# Reading a nanobody interface on adenosylcobinamide kinase

The surface this nanobody covers on Pseudobutyrivibrio adenosylcobinamide kinase is made of a short strand, part of a second strand, and the helices and loops around them. It mixes greasy side chains with asparagines, charged residues and exposed backbone.

Target sequence: MVLVVGGSYQGKTDYASENFSNANCLNHLHLFIKERLEAGKIQQEILEEIRAIVTDGDWVIISDEIGNGVVPQQEFDRQWREVTGRILISLAKEATEVYKVVCGIAVKVK

Starting nanobody: QVQLVETGGGLVQPGGSLRLSCTASGFISSMDVMTWYRQAPGKQRELVAVISLGRGNTNYTDSVRGRFTISRDNTKNMVYLQMNSLKPEDTAVYYCNVFGSSSWGQGTQVTVSS

Predicted complex (target, then binder):
């Protein structure tokens, strides 16, 4: 699969739709992770759920990098930031290509 | 911004069949992935099936593979779950959702009991 990351509102979805139009798109992964954490799932369970979805076919996974900016004060938001980062590291190892999008410009980092 | 309505649940005997429907209102795109989840009493919501709205790729949790079929009708903004060979352990409230959304419908109850 292909991984597309970056800050909020950086043009990740537009980039993915323009350049990987023949792939299935798993958008807003960071929000999926948030919802699964709120439901009591742990990091490994969430990662396995994501892997199960993208096992077959061509996939592009799109996520915010929520580790940028001010460190959150609430414990849950710190957990969410950490778990999202660790899941993205794991997915990046599995990905054939990784892109970071900044201000509508993609940089291939893998 | 997307509202989801699940229908088609009911009471059915083991070995029976049901077809669930998910009607989406609001904007969804060919870039979206639709999901079915289920939640049995006292348990967490678990993934059942997924479908990519663009290419139509599907996947299933192991406990339903070969018995359940997810499908879509993009012209009607509808997603379906055909459930065959139903077992008592399939008893749950079934929910559809757009991947990455925290907005959930009320779900539809499926009860498999003799």
């Amino acid at each position: 699969m292909v991984l597309v990351v970056g800050g909020s509102y950086q043009g990740k979805t537009d980039y993915a739709s323009e350049n990987f139009s023949n792939a299935n798109c798993l958008n807003h992964l960071h929000l999926f992770i948030k919802e699964r954490l709120e439901a009591g799932k742990i990091q490994q369970e969430i990662l396995e759920e994501i892997r199960a979805i993208v096992t077959d076919g061509d996939w592009v996974i799109i996520s915010d990098e929520i580790g940028n900016g001010v460190v959150p004060q609430q414990e849950f938001d710190r957990q969410w930031r950490e778990v999202t980062g660790r899941i993205l590291i794991s997915l990046a190892k599995e990905a054939t290509e990784v892109y970071k999008v900044v201000c509508g410009i993609a940089v291939k980092v893998k | 911004q997307v509202q989801l309505v699940e229908t088609g649940g009911g009471l059915v005997q083991p070995g029976g069949s049901l077809r669930l429907s998910c009607t989406a209102s609001g904007f969804i795109s060919s870039m979206d992935v639709m999901t079915w989840y289920r939640q049995a009493p006292g348990k967490q919501r678990e993934l059942v099936a997924v479908i990519s709205l663009g290419r139509g790729n599907t996947n299933y949790t192991d406990s339903v593979r070969g018995r359940f079929t997810i499908s879509r009708d993009n012209t009607k903004n509808m997603v379906y779950l055909q459930m065959n060979s139903l077992k008592p352990e399939d008893t749950a409230v079934y929910y559809c959702n757009v991947f990455g959304s925290s907005s959930w419908g009320q779900g539809t109850q499926v009860t498999v009991s003799s």

Numbering is sequential along each chain and follows no antibody scheme. Every structure and outcome here is computed from a predicted interface, with nothing measured. Each mutant is built on and compared with the best design so far, called the baseline, and all edits are in the binder.

## The rim and the hydrophobic patch

The first edit is S30→R, at a CDR1 serine with no steady target contact. The complex between the target and this mutant is predicted to hold about as tightly as the baseline. Arginine finds no lasting partner either, which probably explains the tie, and serine stays.

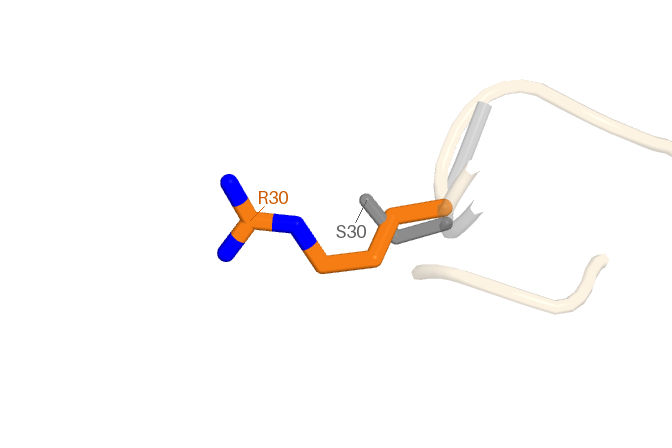
Close-up of S30→R, with the old side chain gray and the new one orange; target residues, blue in these views, are too distant to be drawn here. In every panel, a dashed line is a polar contact in that particular model; the text goes by what most predictions agree on, which may be fewer bonds.

V33→P/S52→P/F99→L edits all three CDRs. Binder V33 rests on target L26 and W59, S52 hydrogen-bonds to target N24, and F99 nestles among target L26, N27, L29, F32 and I53, a mostly hydrophobic patch. Per the model, binding moves sharply downward from the baseline. The mutant cannot be placed reliably, so it has no contacts to read. Prolines may distort the backbone and leucine may underfill the patch, but these effects cannot be separated.

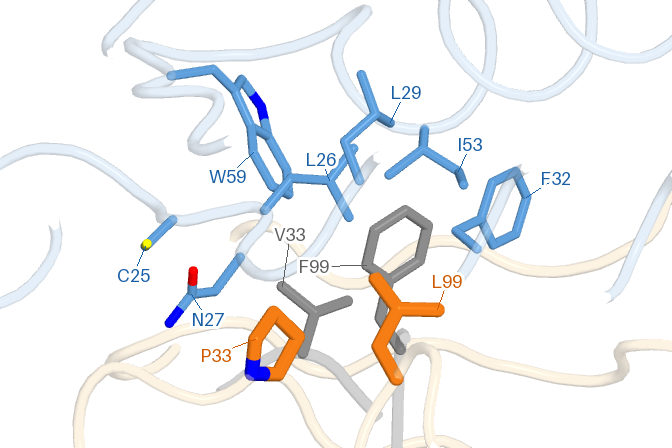
F99→L and V33→P beside target L26, L29, F32, I53 and W59.

N57→E changes a CDR2 asparagine that lies against target N24. Should the binder carry it, its affinity is expected to hold roughly steady. Glutamate lies against target D56 and W59 instead, while binder Q44 reaches target G40 and binder N59 bonds to the backbone of target I53. This looks like an even trade, and the edit is not kept.

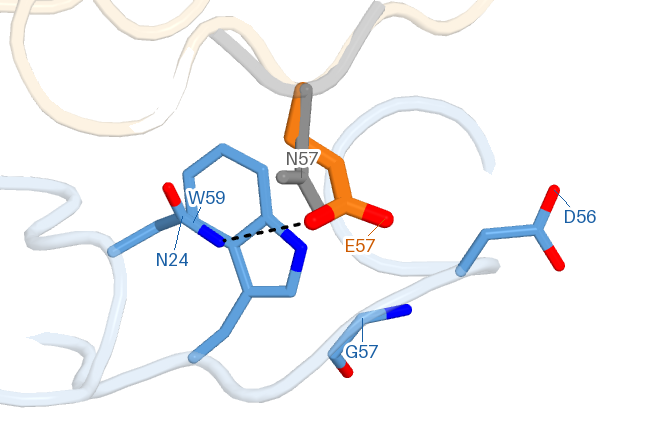
N57→E with target N24, D56, G57 and W59.

F99→G removes the CDR3 ring from the patch around target L26, L29, F32 and I53. The modelled complex binds far less tightly than the baseline, and no dependable arrangement emerges. Since this is a lone edit, the loss belongs to position 99. The ring probably anchors the interface by burying nonpolar surface, and glycine may also loosen the loop.

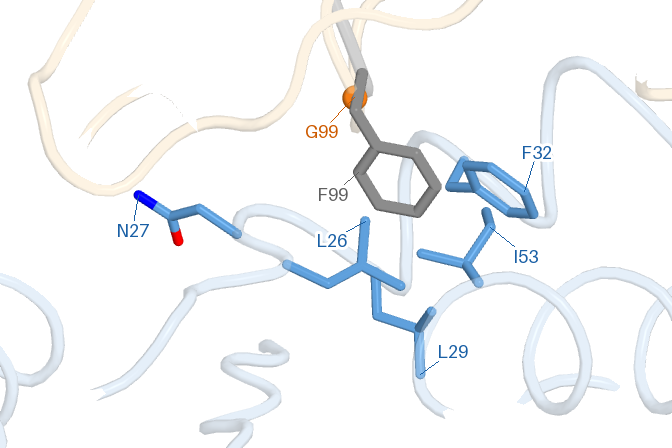
F99→G facing target L26, N27, L29, F32 and I53.

## The CDRs along the short strand

R55→L replaces a CDR2 arginine that runs along target N22, A23 and N24 and hydrogen-bonds to the N22 backbone. Per the model, binding moves upward relative to the baseline. Leucine covers the same stretch without the hydrogen bond, which suggests that the bond is dispensable and that a less flexible side chain serves well in this setting. R55→L joins the baseline.

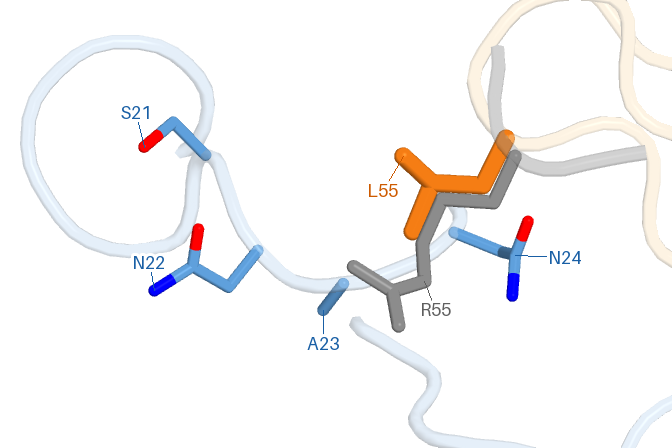
R55→L alongside target S21, N22, A23 and N24.

S52→P/L55→Y/F99→I alters that leucine, the serine bonded to target N24 and the ring in the patch. Should the binder carry these edits, its predicted affinity will fall. Proline touches target N24 and W59 but loses the hydrogen bond, tyrosine reaches target S21, and the backbones of binder Y55 and G56 bond to target N24. Isoleucine retains only target L26 and F32, and binder Y37 and L47 let go of target E49. Poorer filling of the patch is a plausible cause, though it is not isolated.

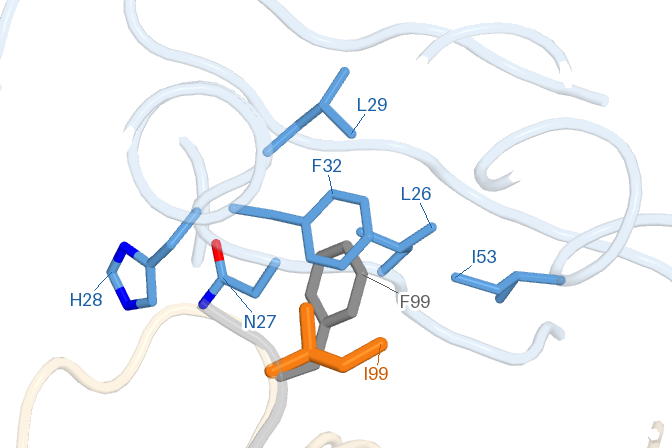
F99→I near target L26, L29, F32 and I53.

V33→Y/S52→P/F99→W puts larger rings in place of the valine on target L26 and W59 and the phenylalanine in the patch, with proline at the serine bonded to target N24. The resulting complex is predicted to bind far less tightly than the baseline. Its geometry is uncertain, so crowding around target L26 is only a guess, and the proline could also contribute.

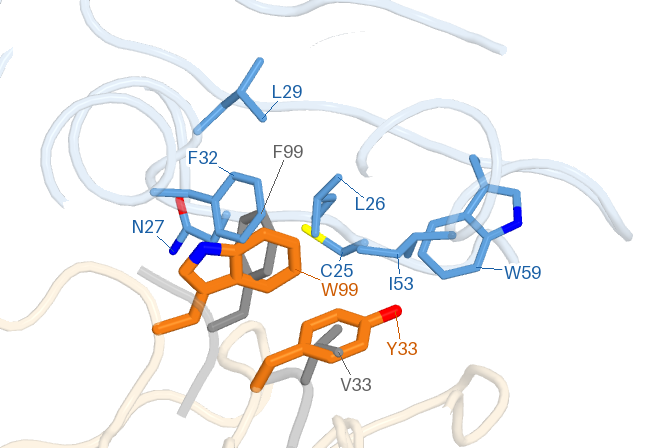
F99→W and V33→Y with target L26, L29, F32, I53 and W59.

M31→L swaps a CDR1 methionine that leans on target S17 and C25. Computed binding moves neither clearly up nor down from the baseline. Leucine touches the same residues, so either nonpolar side chain seems adequate. Methionine stays.

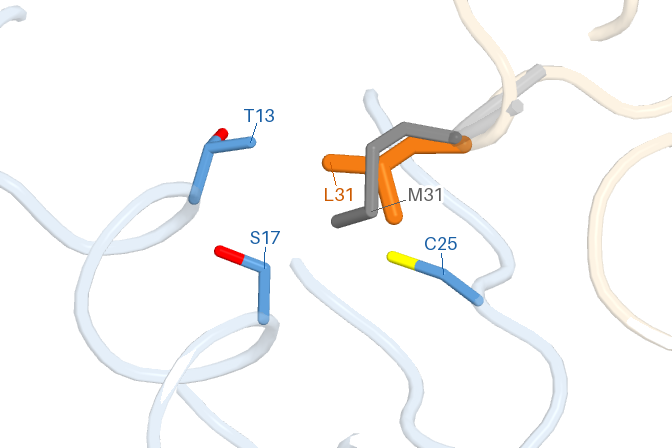
M31→L next to target T13, S17 and C25.

S52→T/G56→Q/F99→Q changes the serine bonded to target N24, a glycine that grazes the same residue, and the ring in the patch. With these edits, affinity is expected to fall steeply. The model settles on no trustworthy placement. Burying glutamine's polar amide among hydrophobic residues would probably be costly, although the CDR2 edits may share the blame.

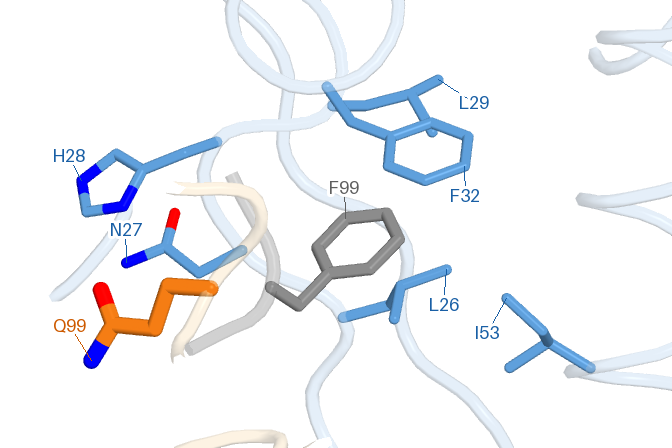
F99→Q, laid onto the earlier design's pose, with target L26, L29, F32 and I53.

## CDR2 between strand and helix

V50→D/N59→L/S101→T edits a valine against target I53, an asparagine bonded to the backbone of target A52, and a CDR3 serine just brushing target E35. This complex is predicted to be much weaker than the baseline, with a structure too uncertain to interpret. One suspect is aspartate, which would have to shed water to sit against an isoleucine.

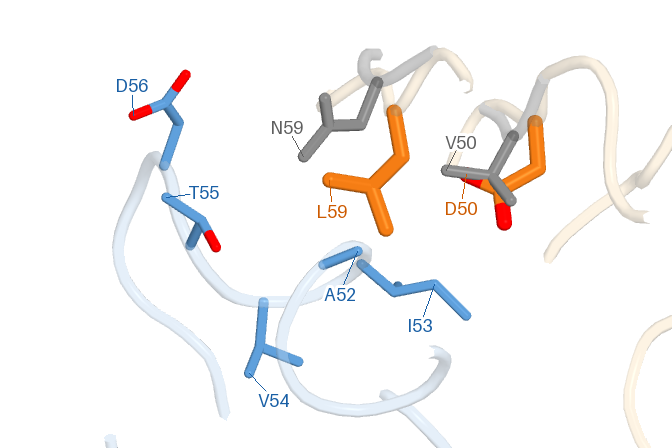
N59→L and V50→D, laid onto the earlier design's pose, near target A52, I53 and D56.

N57→G removes a side chain that, in the current baseline, touches target W59 and bonds to the backbone of target D56. Per the model, binding moves upward. The glycine backbone now bonds to target N24, perhaps because the more flexible loop can approach the strand. Binder N59 shifts its hydrogen bond from target A52 to I53. In the framework, binder Y37 and Q44 gain contact with target E49 and K41 respectively, while binder R45 loses its bond to target R36. The baseline now carries R55→L/N57→G.

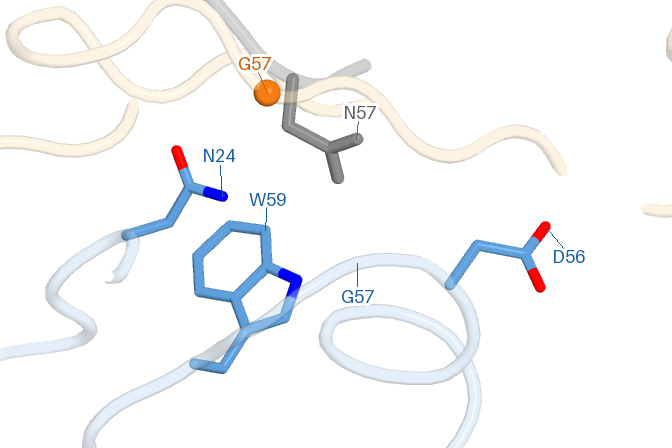
N57→G among target N24, D56, G57 and W59.

L55→S/G56→A/G100→S changes the leucine along target N22 to N24, the glycine skimming target N24, and a CDR3 glycine in light contact with target H28, L31 and F32. Should the binder carry this set, its predicted affinity will drop sharply. Binder S55 bonds to target N24 but gives up leucine's coverage, A56 remains marginal, and S100 presses more closely on the residues its glycine skimmed. Binder Y37 also gains a bond to target R36. Lost packing or backbone strain from replacing the glycines may outweigh these additions.

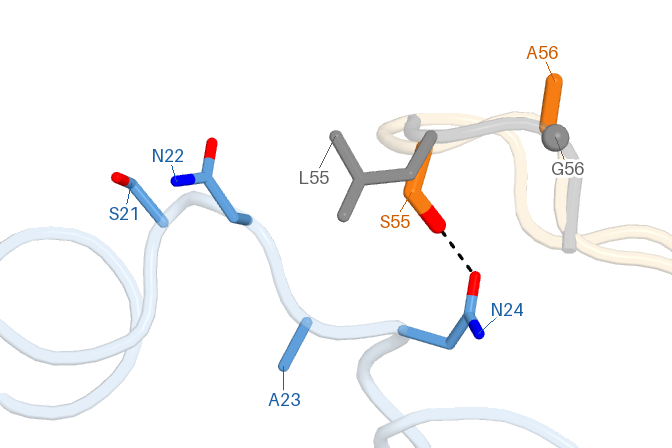
L55→S and G56→A beside target S21, N22, A23 and N24.

G56→Y/G57→V/F99→Y adds bulk at both CDR2 glycines next to target N24 and a hydroxyl to the ring in the patch. The modelled complex binds far less tightly than the baseline, and the binder's position is unresolved. The hydroxyl may be hard to bury, or the CDR2 turn may resist this pair of residues, but there are no contacts to decide between them.

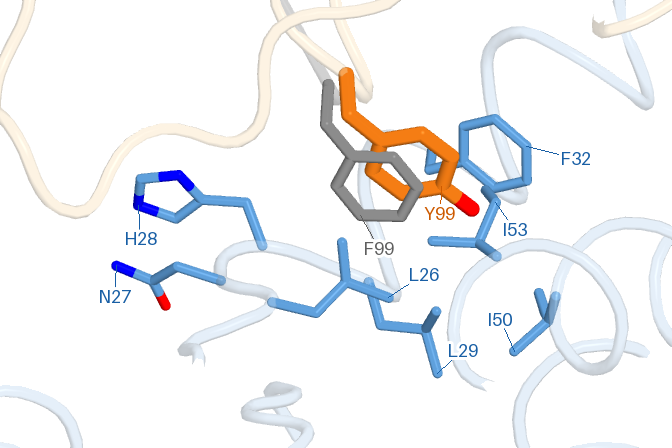
F99→Y, laid onto the earlier design's pose, with target L26, L29, F32, I50 and I53.

## Across the CDR face

V33→Y/S52→G/F99→A enlarges the residue on target L26 and W59, removes the hydroxyl bonded to target N24, and trims the ring in the patch to a methyl. Per the model, binding moves far below the baseline. Tyrosine lies on target L26 and N27, glycine only skims target N24 and W59, and alanine hardly reaches target N27, H28 and L31. Binder Y37 trades target E49 for R36. A ring at 33 apparently cannot make up for what is removed at 52 and 99.

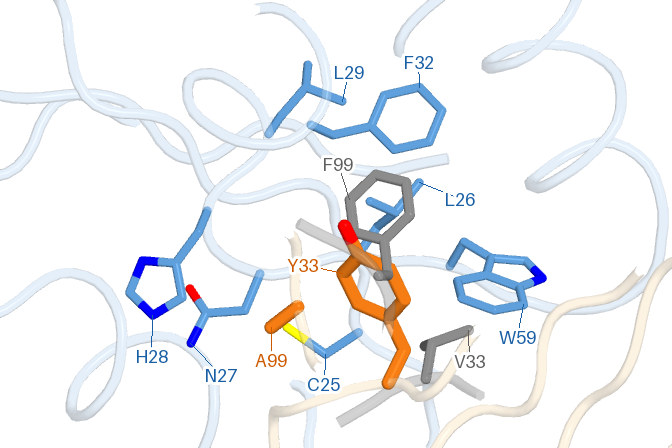
F99→A and V33→Y against target L26, N27, H28, F32 and W59.

M31→L comes up again on the present baseline, where methionine touches target T13 as well as S17 and C25. Should the binder carry it, its affinity is predicted to stay about level. Leucine keeps target S17 and C25 and loses T13, suggesting that the extra reach matters little. Methionine is retained.

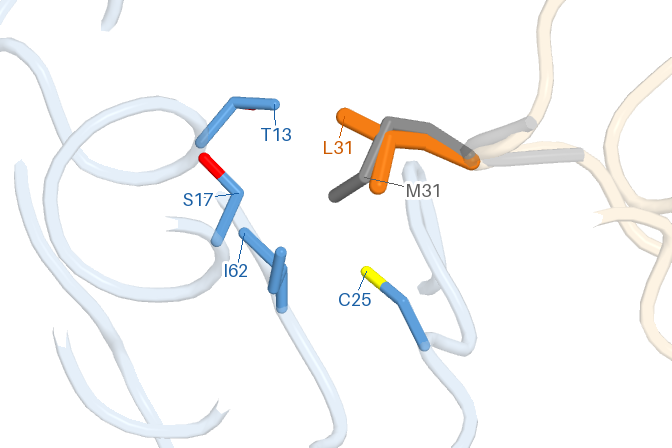
M31→L with target T13, S17, C25 and I62.

L55→H/G57→N/G100→S replaces the leucine along target N22 to N24, the glycine whose backbone bonds to target N24, and the glycine near target H28, L31 and F32. The complex is predicted to bind much less tightly than the baseline. Histidine keeps leucine's contacts and adds bonds to the backbone of target S21 and A23. Asparagine touches target N24 without the backbone bond, and serine only grazes target N27 and H28. Undoing N57→G probably costs something, but the contacts do not readily explain so large a drop.

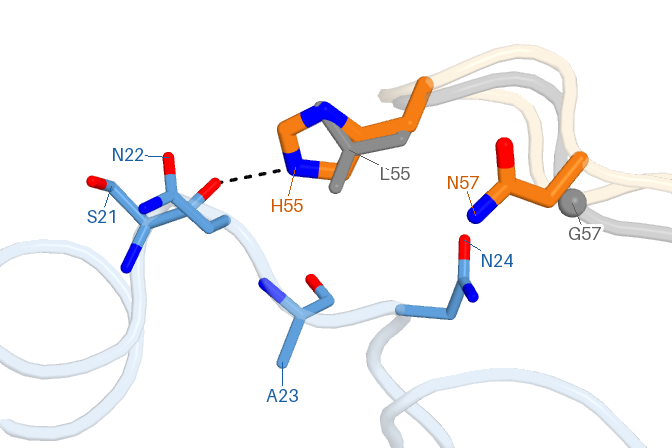
L55→H and G57→N along target S21, N22, A23 and N24.

S101→A takes the hydroxyl off a CDR3 residue in faint contact with target E35. Modelled binding moves neither up nor down to any clear degree. Alanine's contact is just as faint, and binder Q44 slips off target K41. The hydroxyl seems unimportant, and the baseline is unchanged.

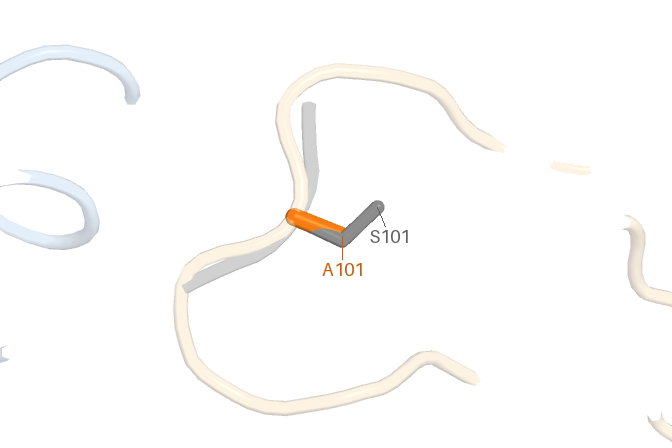
S101→A, with no target residue near enough to be drawn.

S30→R/V33→T/L55→R edits the unengaged CDR1 serine, the valine on target L26 and W59, and the leucine along target N22 to N24. Should the binder carry all three, its predicted affinity will rise. Threonine, close to valine in shape, keeps those contacts and adds a hydrogen bond to the backbone of target C25. Binder R30 brushes target S21 and N22. Binder R55 lies on target A23 and N24 and forms a salt bridge with target D58, while binder R65 loses one with target D56.

Arginine at 55 ranks below leucine in the earlier comparison, so either its new partner changes its value or the other edits compensate. No edit can take sole credit, and all three enter the baseline.

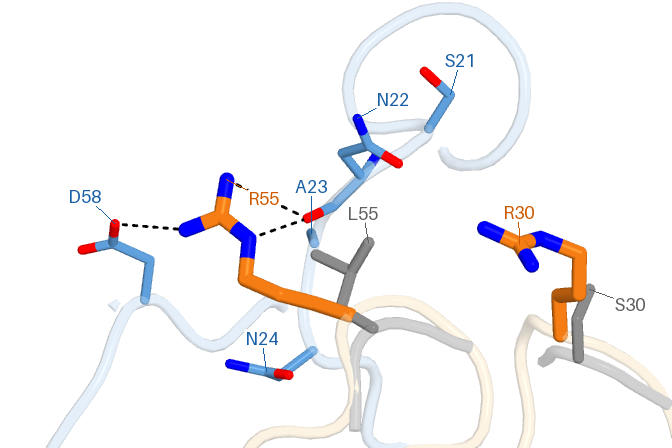
L55→R and S30→R with target S21, N22, A23, N24 and D58.

R55→E/G57→I/N59→M changes the arginine paired with target D58, the glycine bonded to target N24, and the asparagine that touches target I53 and bonds to its backbone. This complex is predicted to bind more tightly than the baseline. Glutamate loses the salt bridge but bonds to target N24 through both side chain and backbone. Isoleucine covers target D56 and W59, and methionine lies over target A52 and I53. Binder R30 and R45 gain hydrogen bonds to target S21 and R36 respectively, while binder T33 leaves target W59 and binder Y37 loses its bond to target E49.

Plausibly, position 55 takes over the bonding to target N24, leaving 57 and 59 free to bury nonpolar surface. The edits are carried forward together, their separate shares unknown.

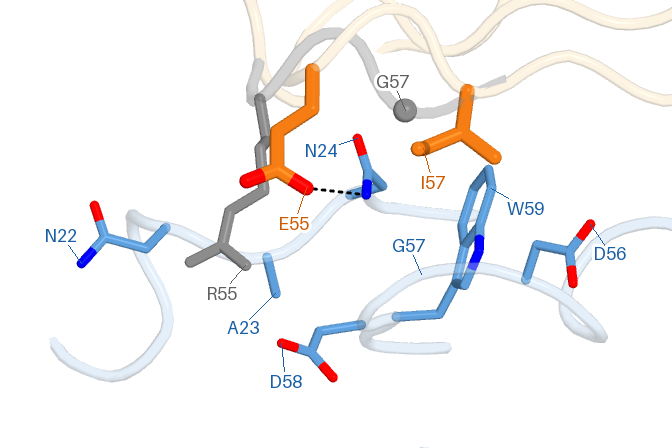
R55→E and G57→I beside target N24, D56, D58 and W59.

## The whole interface

The best design overall carries S30→R/V33→T/R55→E/N57→I/N59→M relative to the start, and is predicted to bind far better than the starting nanobody.

Final sequence: QVQLVETGGGLVQPGGSLRLSCTASGFISRMDTMTWYRQAPGKQRELVAVISLGEGITMYTDSVRGRFTISRDNTKNMVYLQMNSLKPEDTAVYYCNVFGSSSWGQGTQVTVSS

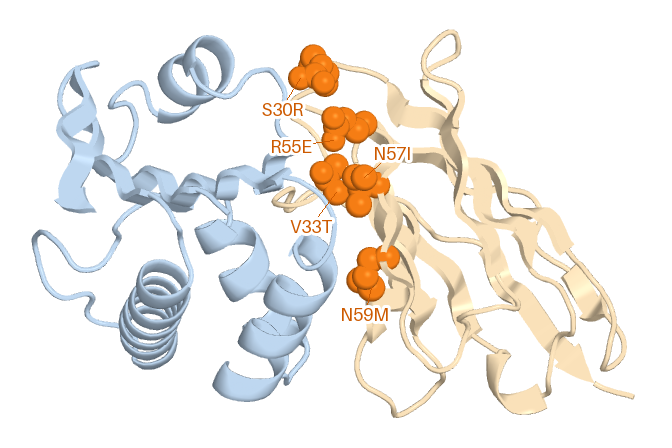
The final complex, with the target pale blue, the binder pale orange and the side chains that differ from the start as orange spheres.

The predictions favor phenylalanine at binder position 99, seated among target L26, L29, F32 and I53. Every mutant that replaces it fares worse, though only glycine is tested alone. Around it, binder L47 and V50 supply nonpolar contact with target I53, while binder Y37, Q44, R45 and W104 meet the target between E35 and K41. None of these supporting positions is tested by itself.

Along the target strand, the favored design offers hydrogen bonds from compact side chains, binder T33 to target C25 and binder S52 to target N24, joined by binder E55 at N24. Positions 55 and 57 seem best chosen together: leucine or arginine at 55 appears in improved designs with glycine at 57, and glutamate with isoleucine. The last pairing, with methionine at 59, puts nonpolar side chains over target W59, A52 and I53. Binder position 31 accepts methionine or leucine, and 101 accepts serine or alanine.

The predictions disfavor combinations containing proline or tyrosine at 33, aspartate at 50, or replacements of binder S52, G56 or G100, although each of those warnings comes from grouped edits. They also suggest that added hydrogen bonds are no guarantee of improvement. The favored binder keeps the hydrophobic patch filled and sets its polar contacts along the strand beside it.